# Side-chain replacements in a minibinder against a bacterial PIN domain-containing protein

Target, a bacterial PIN domain-containing protein: MTARFGIDTSILVRLVTGDPEDGFEHCVRRLTALIEREDAEVFASNQVIGETYIALQHHYGVSKPDARAALASVLKSGLVAPLNGAGVFAALEAGAGCGLLDRLIADDYRRAELTTLTLDRKMGGLPQVRRL

Starting minibinder, 78 residues: MKKLIEYLEKKYKKDQEEIFGKDFETKEEAGKYLIEKYPELKEGLTAREIKEKLLEKIPGKPLLTGFLAYQVQDYKNN

Predicted structure:
Amino acid sequence: MTARFGIDTSILVRLVTGDPEDGFEHCVRRLTALIEREDAEVFASNQVIGETYIALQHHYGVSKPDARAALASVLKSGLVAPLNGAGVFAALEAGAGCGLLDRLIADDYRRAELTTLTLDRKMGGLPQVRRL
Amino acid sequence: MKKLIEYLEKKYKKDQEEIFGKDFETKEEAGKYLIEKYPELKEGLTAREIKEKLLEKIPGKPLLTGFLAYQVQDYKNN
């Protein structure tokens, strides 16, 4: 039976930034061991992805496009997968319209088979999202 | 912010050489090769389903197969 784990923001930030180096190396080594030796699957939720996106900008001064690209790279690395599946990559690649956090909110509700209600015109343009 | 990929590439390169007799210079090359080798991957599969099928072909390499699944999916979407 495959064990399934979720990581928190502290781990994802370290995987994306490589900072601090010893924390990064610890995370990579331990997650690799879980996957290879214990047949585990490791996931990051939309909340963790969104929190990391904000942290990269505010604590590391990373631009929005660079933060999106770095997150996509880590989530395609084989070490951590997006909990909601590959649809998150469309959200990370979107260059116009509403921002990433709105897209992640809508994605969480979409996965739960809900229609998102919003007051935001731009967000209302997303699939399965309706203006209130 | 390339540190994770640089860290993992050495491992993946070794594994790919052992399994396929080559490493891949681009994700496009990897995706194309895998779809040609395993035509069942062309169908509308999720990345998770692609990973599961790849694990059947490459048992014991769950980290590599997770990585390759996204290479395949990216190729199909482009």
């Amino acid at each position: 039976m495959t064990a399934r784990f979720g990581i928190d923001t502290s781990i994802l930030v370290r995987l994306v930034t490589g900072d601090p180096e010893d924390g990064f190396e610890h995370c990579v080594r331990r997650l690799t061991a879980l996957i290879e030796r214990e047949d585990a699957e490791v996931f990051a939720s939309n909340q963790v992805i969104g929190e990391t996106y904000i942290a990269l900008q505010h604590h590391y001064g990373v631009s929005k496009p660079d933060a999106r690209a770095a997150l996509a790279s880590v989530l395609k690395s084989g070490l951590v997968a997006p909990l909601n599946g590959a649809g998150v990559f469309a959200a990370l690649e979107a260059g116009a319209g509403c921002g990433l956090l709105d897209r992640l909110i809508a994605d969480d509700y979409r996965r739960a088979e809900l229609t998102t209600l919003t007051l935001d015109r731009k967000m209302g343009g997303l699939p399965q999202v309706r203006r209130l | 912010m390339k540190k994770l990929i640089e860290y993992l590439e050495k491992k993946y390169k070794k594994d790919q050489e052992e399994i396929f007799g080559k490493d891949f210079e681009t994700k496009e090359e990897a995706g194309k090769y895998l779809i040609e080798k395993y035509p069942e991957l062309k169908e509308g599969l999720t990345a998770r389903e692609i990973k599961e099928k790849l694990l059947e072909k490459i048992p014991g390499k769950p980290l590599l197969t997770g990585f390759l699944a996204y290479q395949v999916q990216d190729y199909k979407n482009n």

The site combined a hydrophobic patch (target Phe24, Val28, Ile35 and Val74) with a loop formed by Ser77, Gly78 and Leu79. Its charged residues included Glu36, Glu41 and Lys76. Binder helix 1 lay against target Phe24 and the loop, helix 4 ran from target Ile35 past the loop to Phe89, and helix 3 reached target Glu41.

All structures and outcomes here were computed predictions, untested by experiment. Each step modified the running best, initially the starting design, and its replacements were carried forward only where stated.

## Step 1: L63F

L63F gave a large predicted loss. Binder Leu63, in helix 4, had nestled among target Ile35, Glu36, Gly78 and Leu79, whereas the variant could not be placed reliably on the target. A rigid aromatic ring was probably too bulky for this space between helix and loop.

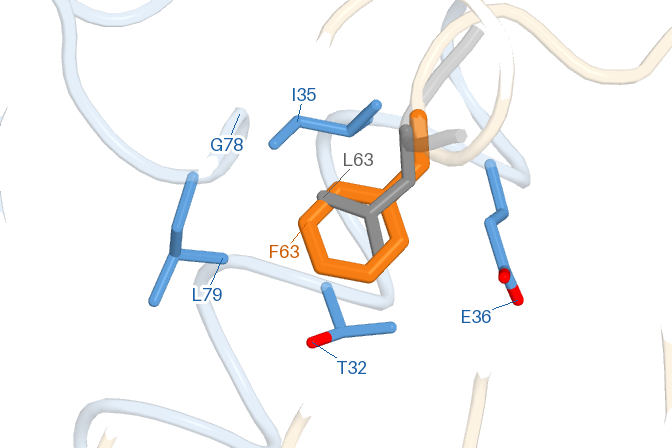
L63F, with the old side chain in gray, the new one in orange, and target Ile35, Glu36, Gly78 and Leu79 in blue. These views use one predicted model apiece and draw its polar contacts as dashes; the discussion ignores those that don't recur across predictions.

## Step 2: L4F, Y12Q and D74Y

Together, L4F, Y12Q and D74Y brought a large predicted loss and left the binding mode uncertain. Binder Leu4 had rested on target Phe24, Val74 and Leu79, binder Tyr12 had hydrogen-bonded to the backbone of target Ser77, and binder Asp74 had formed a salt bridge with target Lys76. Disturbing any of these could have been responsible.

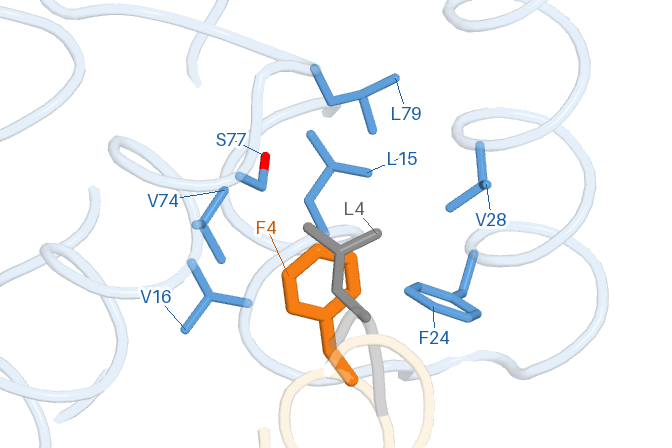
L4F beside target Phe24, Val28, Val74 and Leu79.

## Step 3: L4Q, R48K and Y70E

A large predicted loss followed L4Q, R48K and Y70E, with no dependable model of the complex. Glutamine put a polar amide where binder Leu4 had met hydrophobic residues, and glutamate removed the ring that binder Tyr70 had laid against target Lys76 and Phe89. Binder Lys48 kept the positive charge opposite target Glu41 and seemed the mildest change, though it was not tested alone.

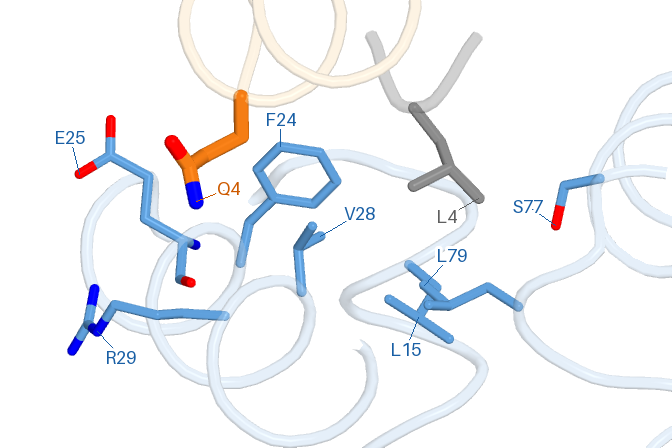
L4Q laid onto the earlier design's pose, near target Phe24, Val28 and Leu79.

## Step 4: L8I, K51R and I58F

The combination of L8I, K51R and I58F produced a predicted loss. Binder Ile8 pressed on target Ser77, which leucine had only grazed, while binder Arg51 stayed marginal and Phe58 made no lasting contact. Meanwhile binder Ile5 lost target Ser77, and binder Leu63 lost target Gly78. The replacements may have nudged established side chains off the target loop.

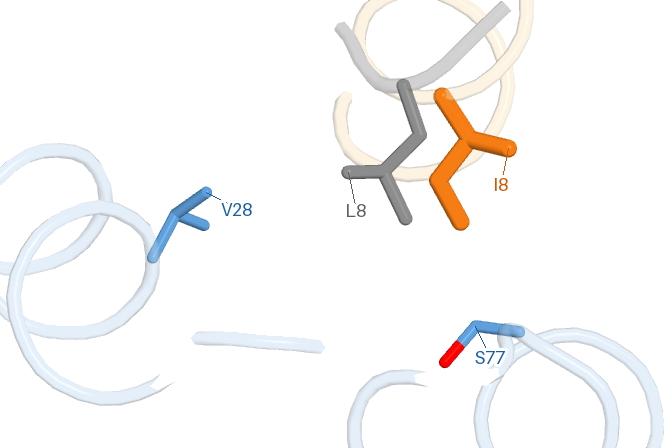
L8I with target Val28 and Ser77.

## Step 5: K3V, L4G and Q73I

With K3V, L4G and Q73I, the predicted loss was large, and no convincing complex emerged. Binder Lys3 had hydrogen-bonded to the backbone of target Gly18, leaned on Phe24 and paired with Glu21. Valine lacked that reach and charge, while glycine removed the side chain of binder Leu4 and may have loosened helix 1. Binder Gln73 had only brushed target Ala86.

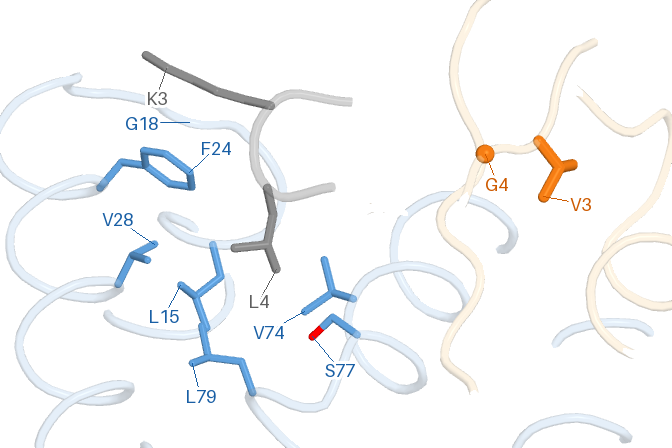
L4G and K3V overlaid on the earlier design's pose, with target Gly18, Phe24, Val74 and Leu79.

## Step 6: L63P, Q73S and D74Y

L63P, Q73S and D74Y led to a large predicted loss, with the binder's position unresolved. Proline could hardly have filled the space that binder Leu63 occupied beside target Ile35 and Leu79, and it may have distorted helix 4. Binder Tyr74 also lacked the charge that had paired with target Lys76, so the cause remained open.

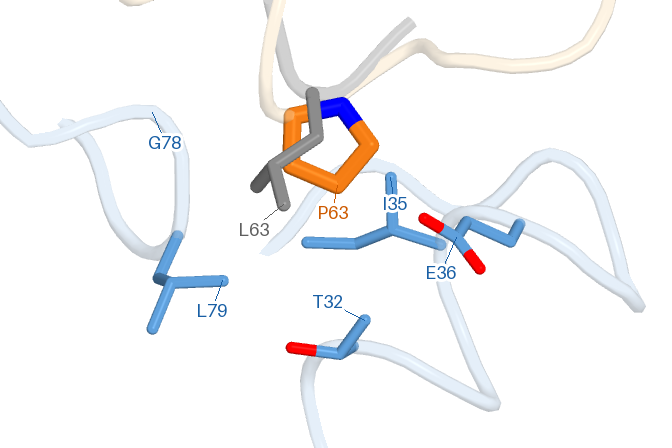
L63P among target Ile35, Glu36, Gly78 and Leu79.

## Step 7: K3S, R48Q and G66L

The result of K3S, R48Q and G66L was a large predicted loss. Binder Ser3 gave up lysine's contacts with target Gly18, Glu21 and Phe24, and binder Gln48 held target Glu41 by a hydrogen bond instead of a salt bridge. New contacts, including binder Leu66 against target Gly78 and binder Lys51 paired with target Glu41, did not compensate. Losing Lys3 or crowding the target loop were both plausible causes.

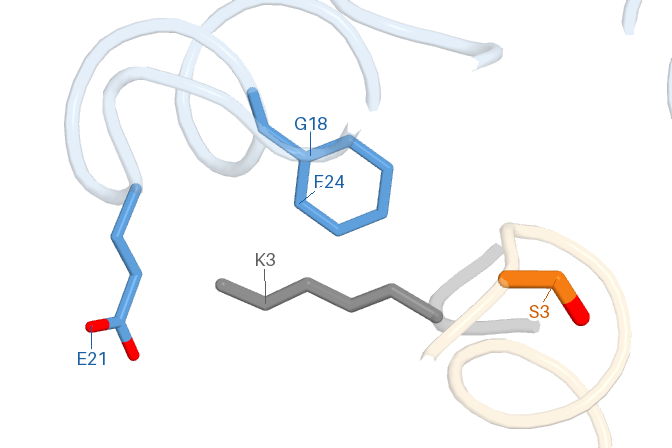
K3S near target Gly18, Glu21 and Phe24.

## Step 8: D74P

On its own, D74P caused a predicted loss. The salt bridge from binder Asp74 to target Lys76 disappeared, and proline made no stable contact in its place. This suggested a useful charge pair, although proline, which lacks a backbone NH, may also have frayed helix 4.

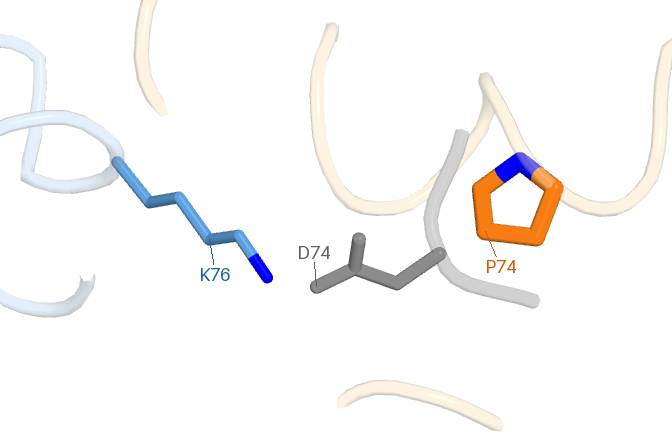
D74P opposite target Lys76.

## Step 9: M1I, Y12Q and R48K

M1I, Y12Q and R48K came out as a large predicted loss, without a trustworthy bound arrangement. Binder Met1 had touched target Val16, Thr17, Val62 and Ala70, and glutamine may have been too short to preserve the hydrogen bond from binder Tyr12 to target Ser77. Both Y12Q and R48K had featured in earlier losses, but always in company, so neither could be singled out.

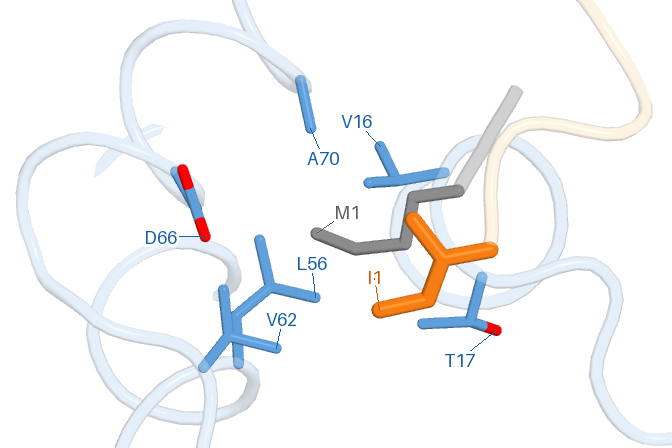
M1I with target Val16, Thr17, Val62 and Ala70.

## Step 10: F67L

A predicted loss came from the single replacement F67L. In binder helix 4, Leu67 still sat against target Ser77, as phenylalanine had, so the contacts did not explain the result. A broad, flat ring may have covered the loop more fully.

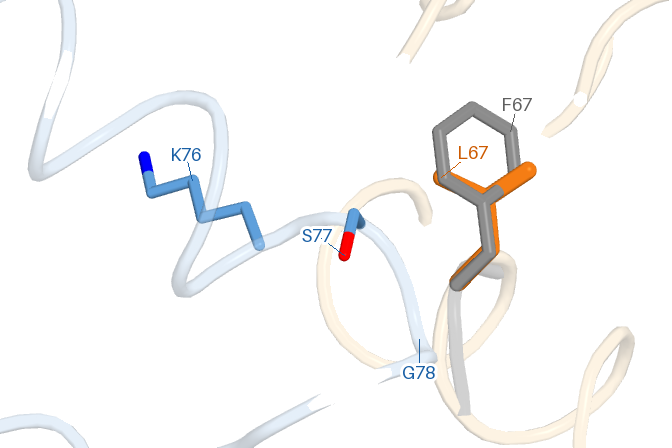
F67L alongside target Lys76, Ser77 and Gly78.

## Step 11: I5S, P62V and F67V

For I5S, P62V and F67V, the predicted loss was large and no reliable placement was found. Binder Ile5 and Phe67 had both covered target Ser77, and binder Pro62 had met target Ile35. Smaller side chains probably left the loop less enclosed, and replacing the proline may have altered the beginning of helix 4.

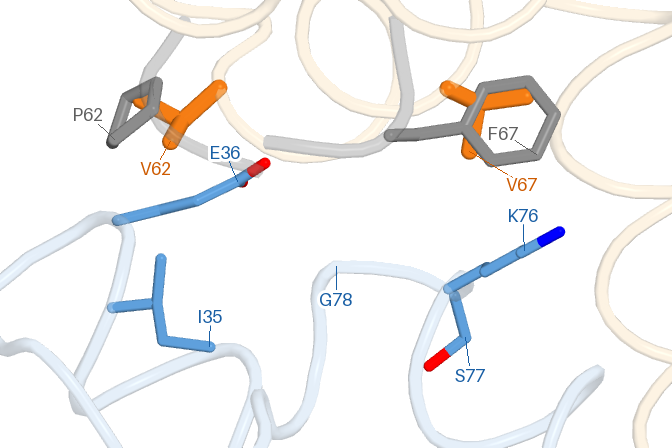
P62V and F67V with target Ile35, Glu36 and Ser77.

## Step 12: Y7V

Y7V left the prediction essentially unchanged and was not kept. Binder Val7 retained tyrosine's contact with target Phe24 but no longer reached Val28, while binder Leu8 settled onto target Ser77. An aromatic ring therefore appeared dispensable at this position of helix 1.

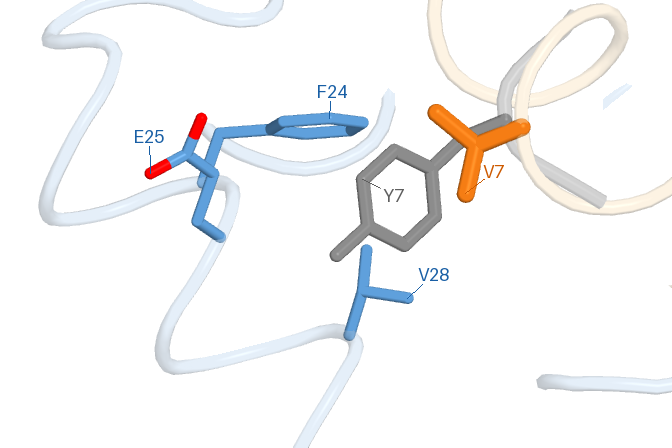
Y7V next to target Phe24, Glu25 and Val28.

## Step 13: L63I

L63I delivered a predicted gain and became part of the running best. Binder Ile63 kept target Ile35, Glu36 and Gly78 and added Thr32; its contact with Leu79 dropped out, though it came and went in later models. Binder Pro62 also reached target Glu36, while binder Lys3 eased off target Glu21. Since leucine and isoleucine are isomers, shape was the likely reason, with branching nearer the backbone suiting this space.

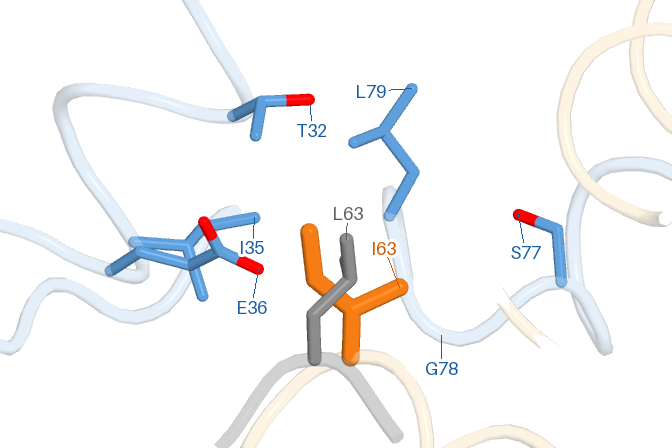
L63I among target Thr32, Ile35, Glu36, Gly78 and Leu79.

## Step 14: I19A, G44N and R48Y

I19A, G44N and R48Y yielded a predicted gain, and all were carried forward. Binder Arg48 had formed a salt bridge with target Glu41 but sat near the positive target Arg4. Tyrosine lay against Glu41 and hydrogen-bonded to it without that repulsion. This was a plausible source of the gain, although binder Ala19 and Asn44, both off the interface, could have helped through the fold.

Elsewhere, binder Leu4 picked up target Ser77 and binder Tyr7 picked up target Glu25, while binder Glu52 came near the like-charged target Glu41.

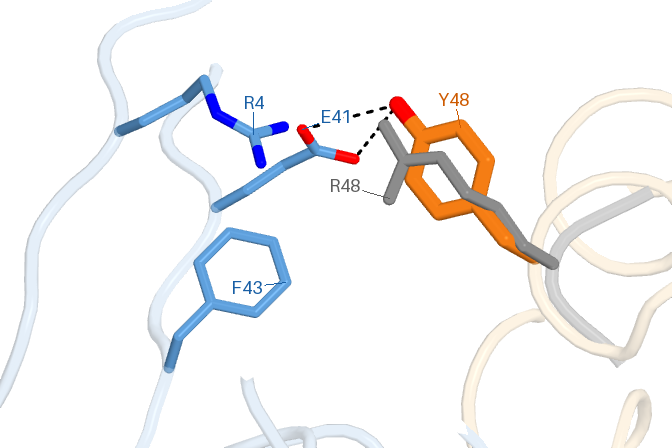
R48Y with target Arg4, Glu41 and Phe43.

## Step 15: L4R, I63N and Q73M

Introducing L4R, I63N and Q73M meant a large predicted loss, and the complex could not be modelled with confidence. Binder Leu4 had lain against target Phe24 and Val74, and binder Ile63 against target Thr32 and Ile35. Burying a charge and an amide on these largely nonpolar surfaces was probably costly.

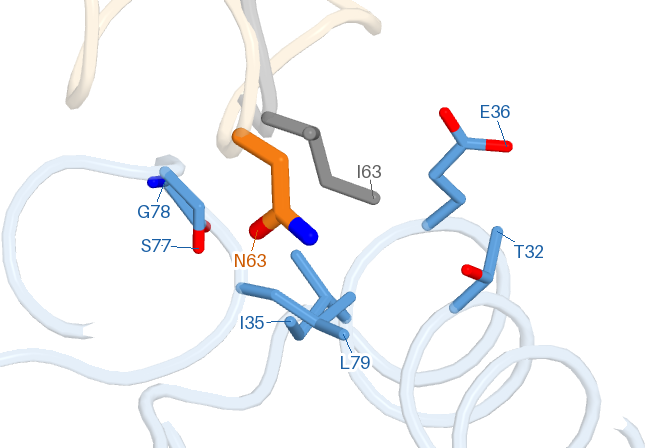
I63N placed on the earlier design's pose, beside target Thr32, Ile35 and Leu79.

## Step 16: K2S, D15E and D23P

A predicted gain accompanied K2S, D15E and D23P, which all entered the running best. Binder Ser2 only skimmed target Ser73 and Val74, binder Glu15 remained near the like-charged target Glu36, and binder Pro23 stayed off the interface. Binder Met1 lost target Val16, Thr17 and Ala70. These contacts offered no clear explanation. Glutamate's greater helix propensity, or proline's stiffening of a loop, may have steadied the binder itself.

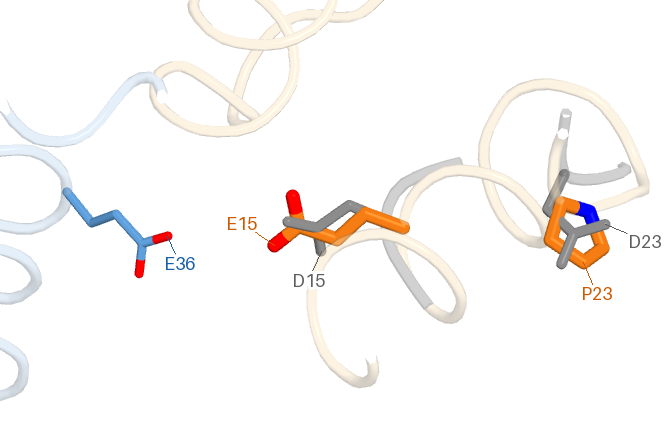
D15E and D23P, shown with target Glu36.

## Step 17: E17K, F67Y and Q73L

E17K, F67Y and Q73L made no appreciable predicted difference, so the running best stood. Binder Tyr67 covered target Ser77 as phenylalanine had, binder Leu73 scarcely reached target Ala86, and binder Lys17 made no persistent contact. Set beside F67L, this was consistent with a preference for a ring at position 67.

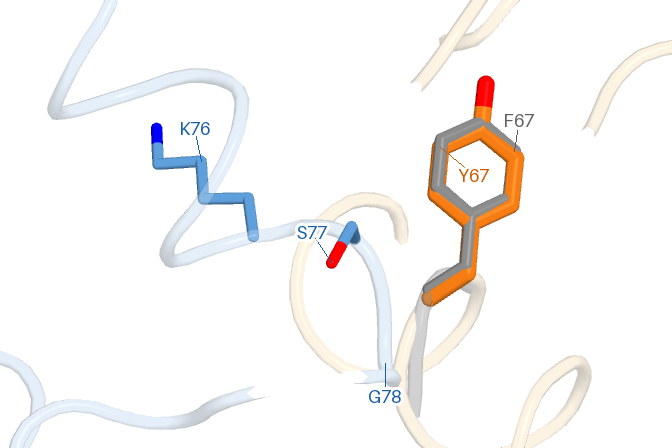
F67Y beside target Lys76, Ser77 and Gly78.

## Step 18: L4F, K11E and Q73H

L4F, K11E and Q73H resulted in a large predicted loss. Binder Phe4 kept target Phe24, Val74 and Ser77 but lost Val28 and Leu79, and binder Ile5 slipped off target Ser77, suggesting that the ring fitted poorly. Reversing the charge of binder Lys11 removed its salt bridge with target Glu36, another possible cause. Binder His73 made no lasting contact, and a renewed pairing of binder Lys3 with target Glu21 did not offset the loss.

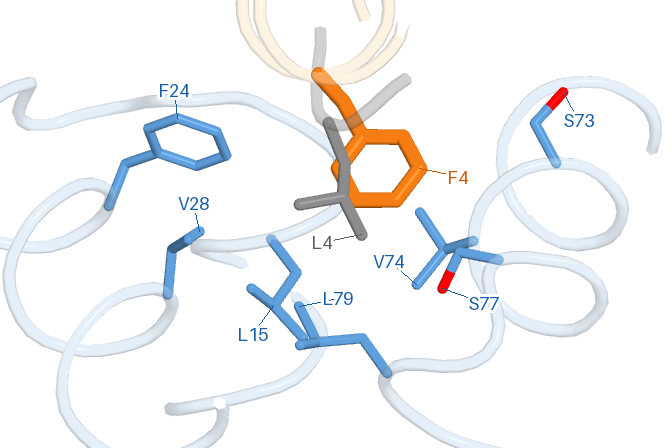
L4F with target Phe24, Val28, Val74, Ser77 and Leu79.

## The resulting design

The overall best design carried K2S, D15E, I19A, D23P, G44N, R48Y and L63I, which together gave a large predicted gain over the start.

Its sequence: MSKLIEYLEKKYKKEQEEAFGKPFETKEEAGKYLIEKYPELKENLTAYEIKEKLLEKIPGKPILTGFLAYQVQDYKNN

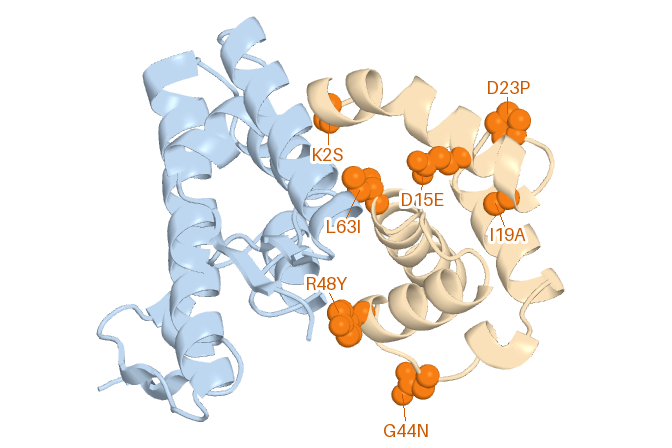
The whole final complex, with the target in pale blue, the binder in pale orange and the side chains that differ from the start as orange spheres.

## What the predictions favored

The predictions favored branched aliphatic side chains on the hydrophobic surface: binder Leu4 against target Phe24, Val28, Val74 and Leu79, and binder Ile63 against target Thr32, Ile35 and Gly78. The evidence was firmer for position 63, because position 4 was never changed alone. Target Ser77 was best covered by an aromatic residue at binder position 67, accompanied by Ile5 and a hydrogen bond from Tyr12. Binder Tyr70 extended the packing to target Lys76 and Phe89, while binder position 7 tolerated valine.

Around this core, the favored design paired binder Lys11 with target Glu36 and binder Asp74 with target Lys76, and kept binder Lys3 along target Gly18 and Phe24. It met target Glu41, which lay near target Arg4, with a neutral tyrosine at binder position 48 and a lysine at 51.

The predictions argued against phenylalanine at binder position 63, a smaller aliphatic residue at 67 and proline at 74. Less directly, the combined replacements warned against polar residues at 4 or 63, glycine or phenylalanine at 4, proline at 63, shortening Lys3 or Tyr12, and reversing the charge of Lys11.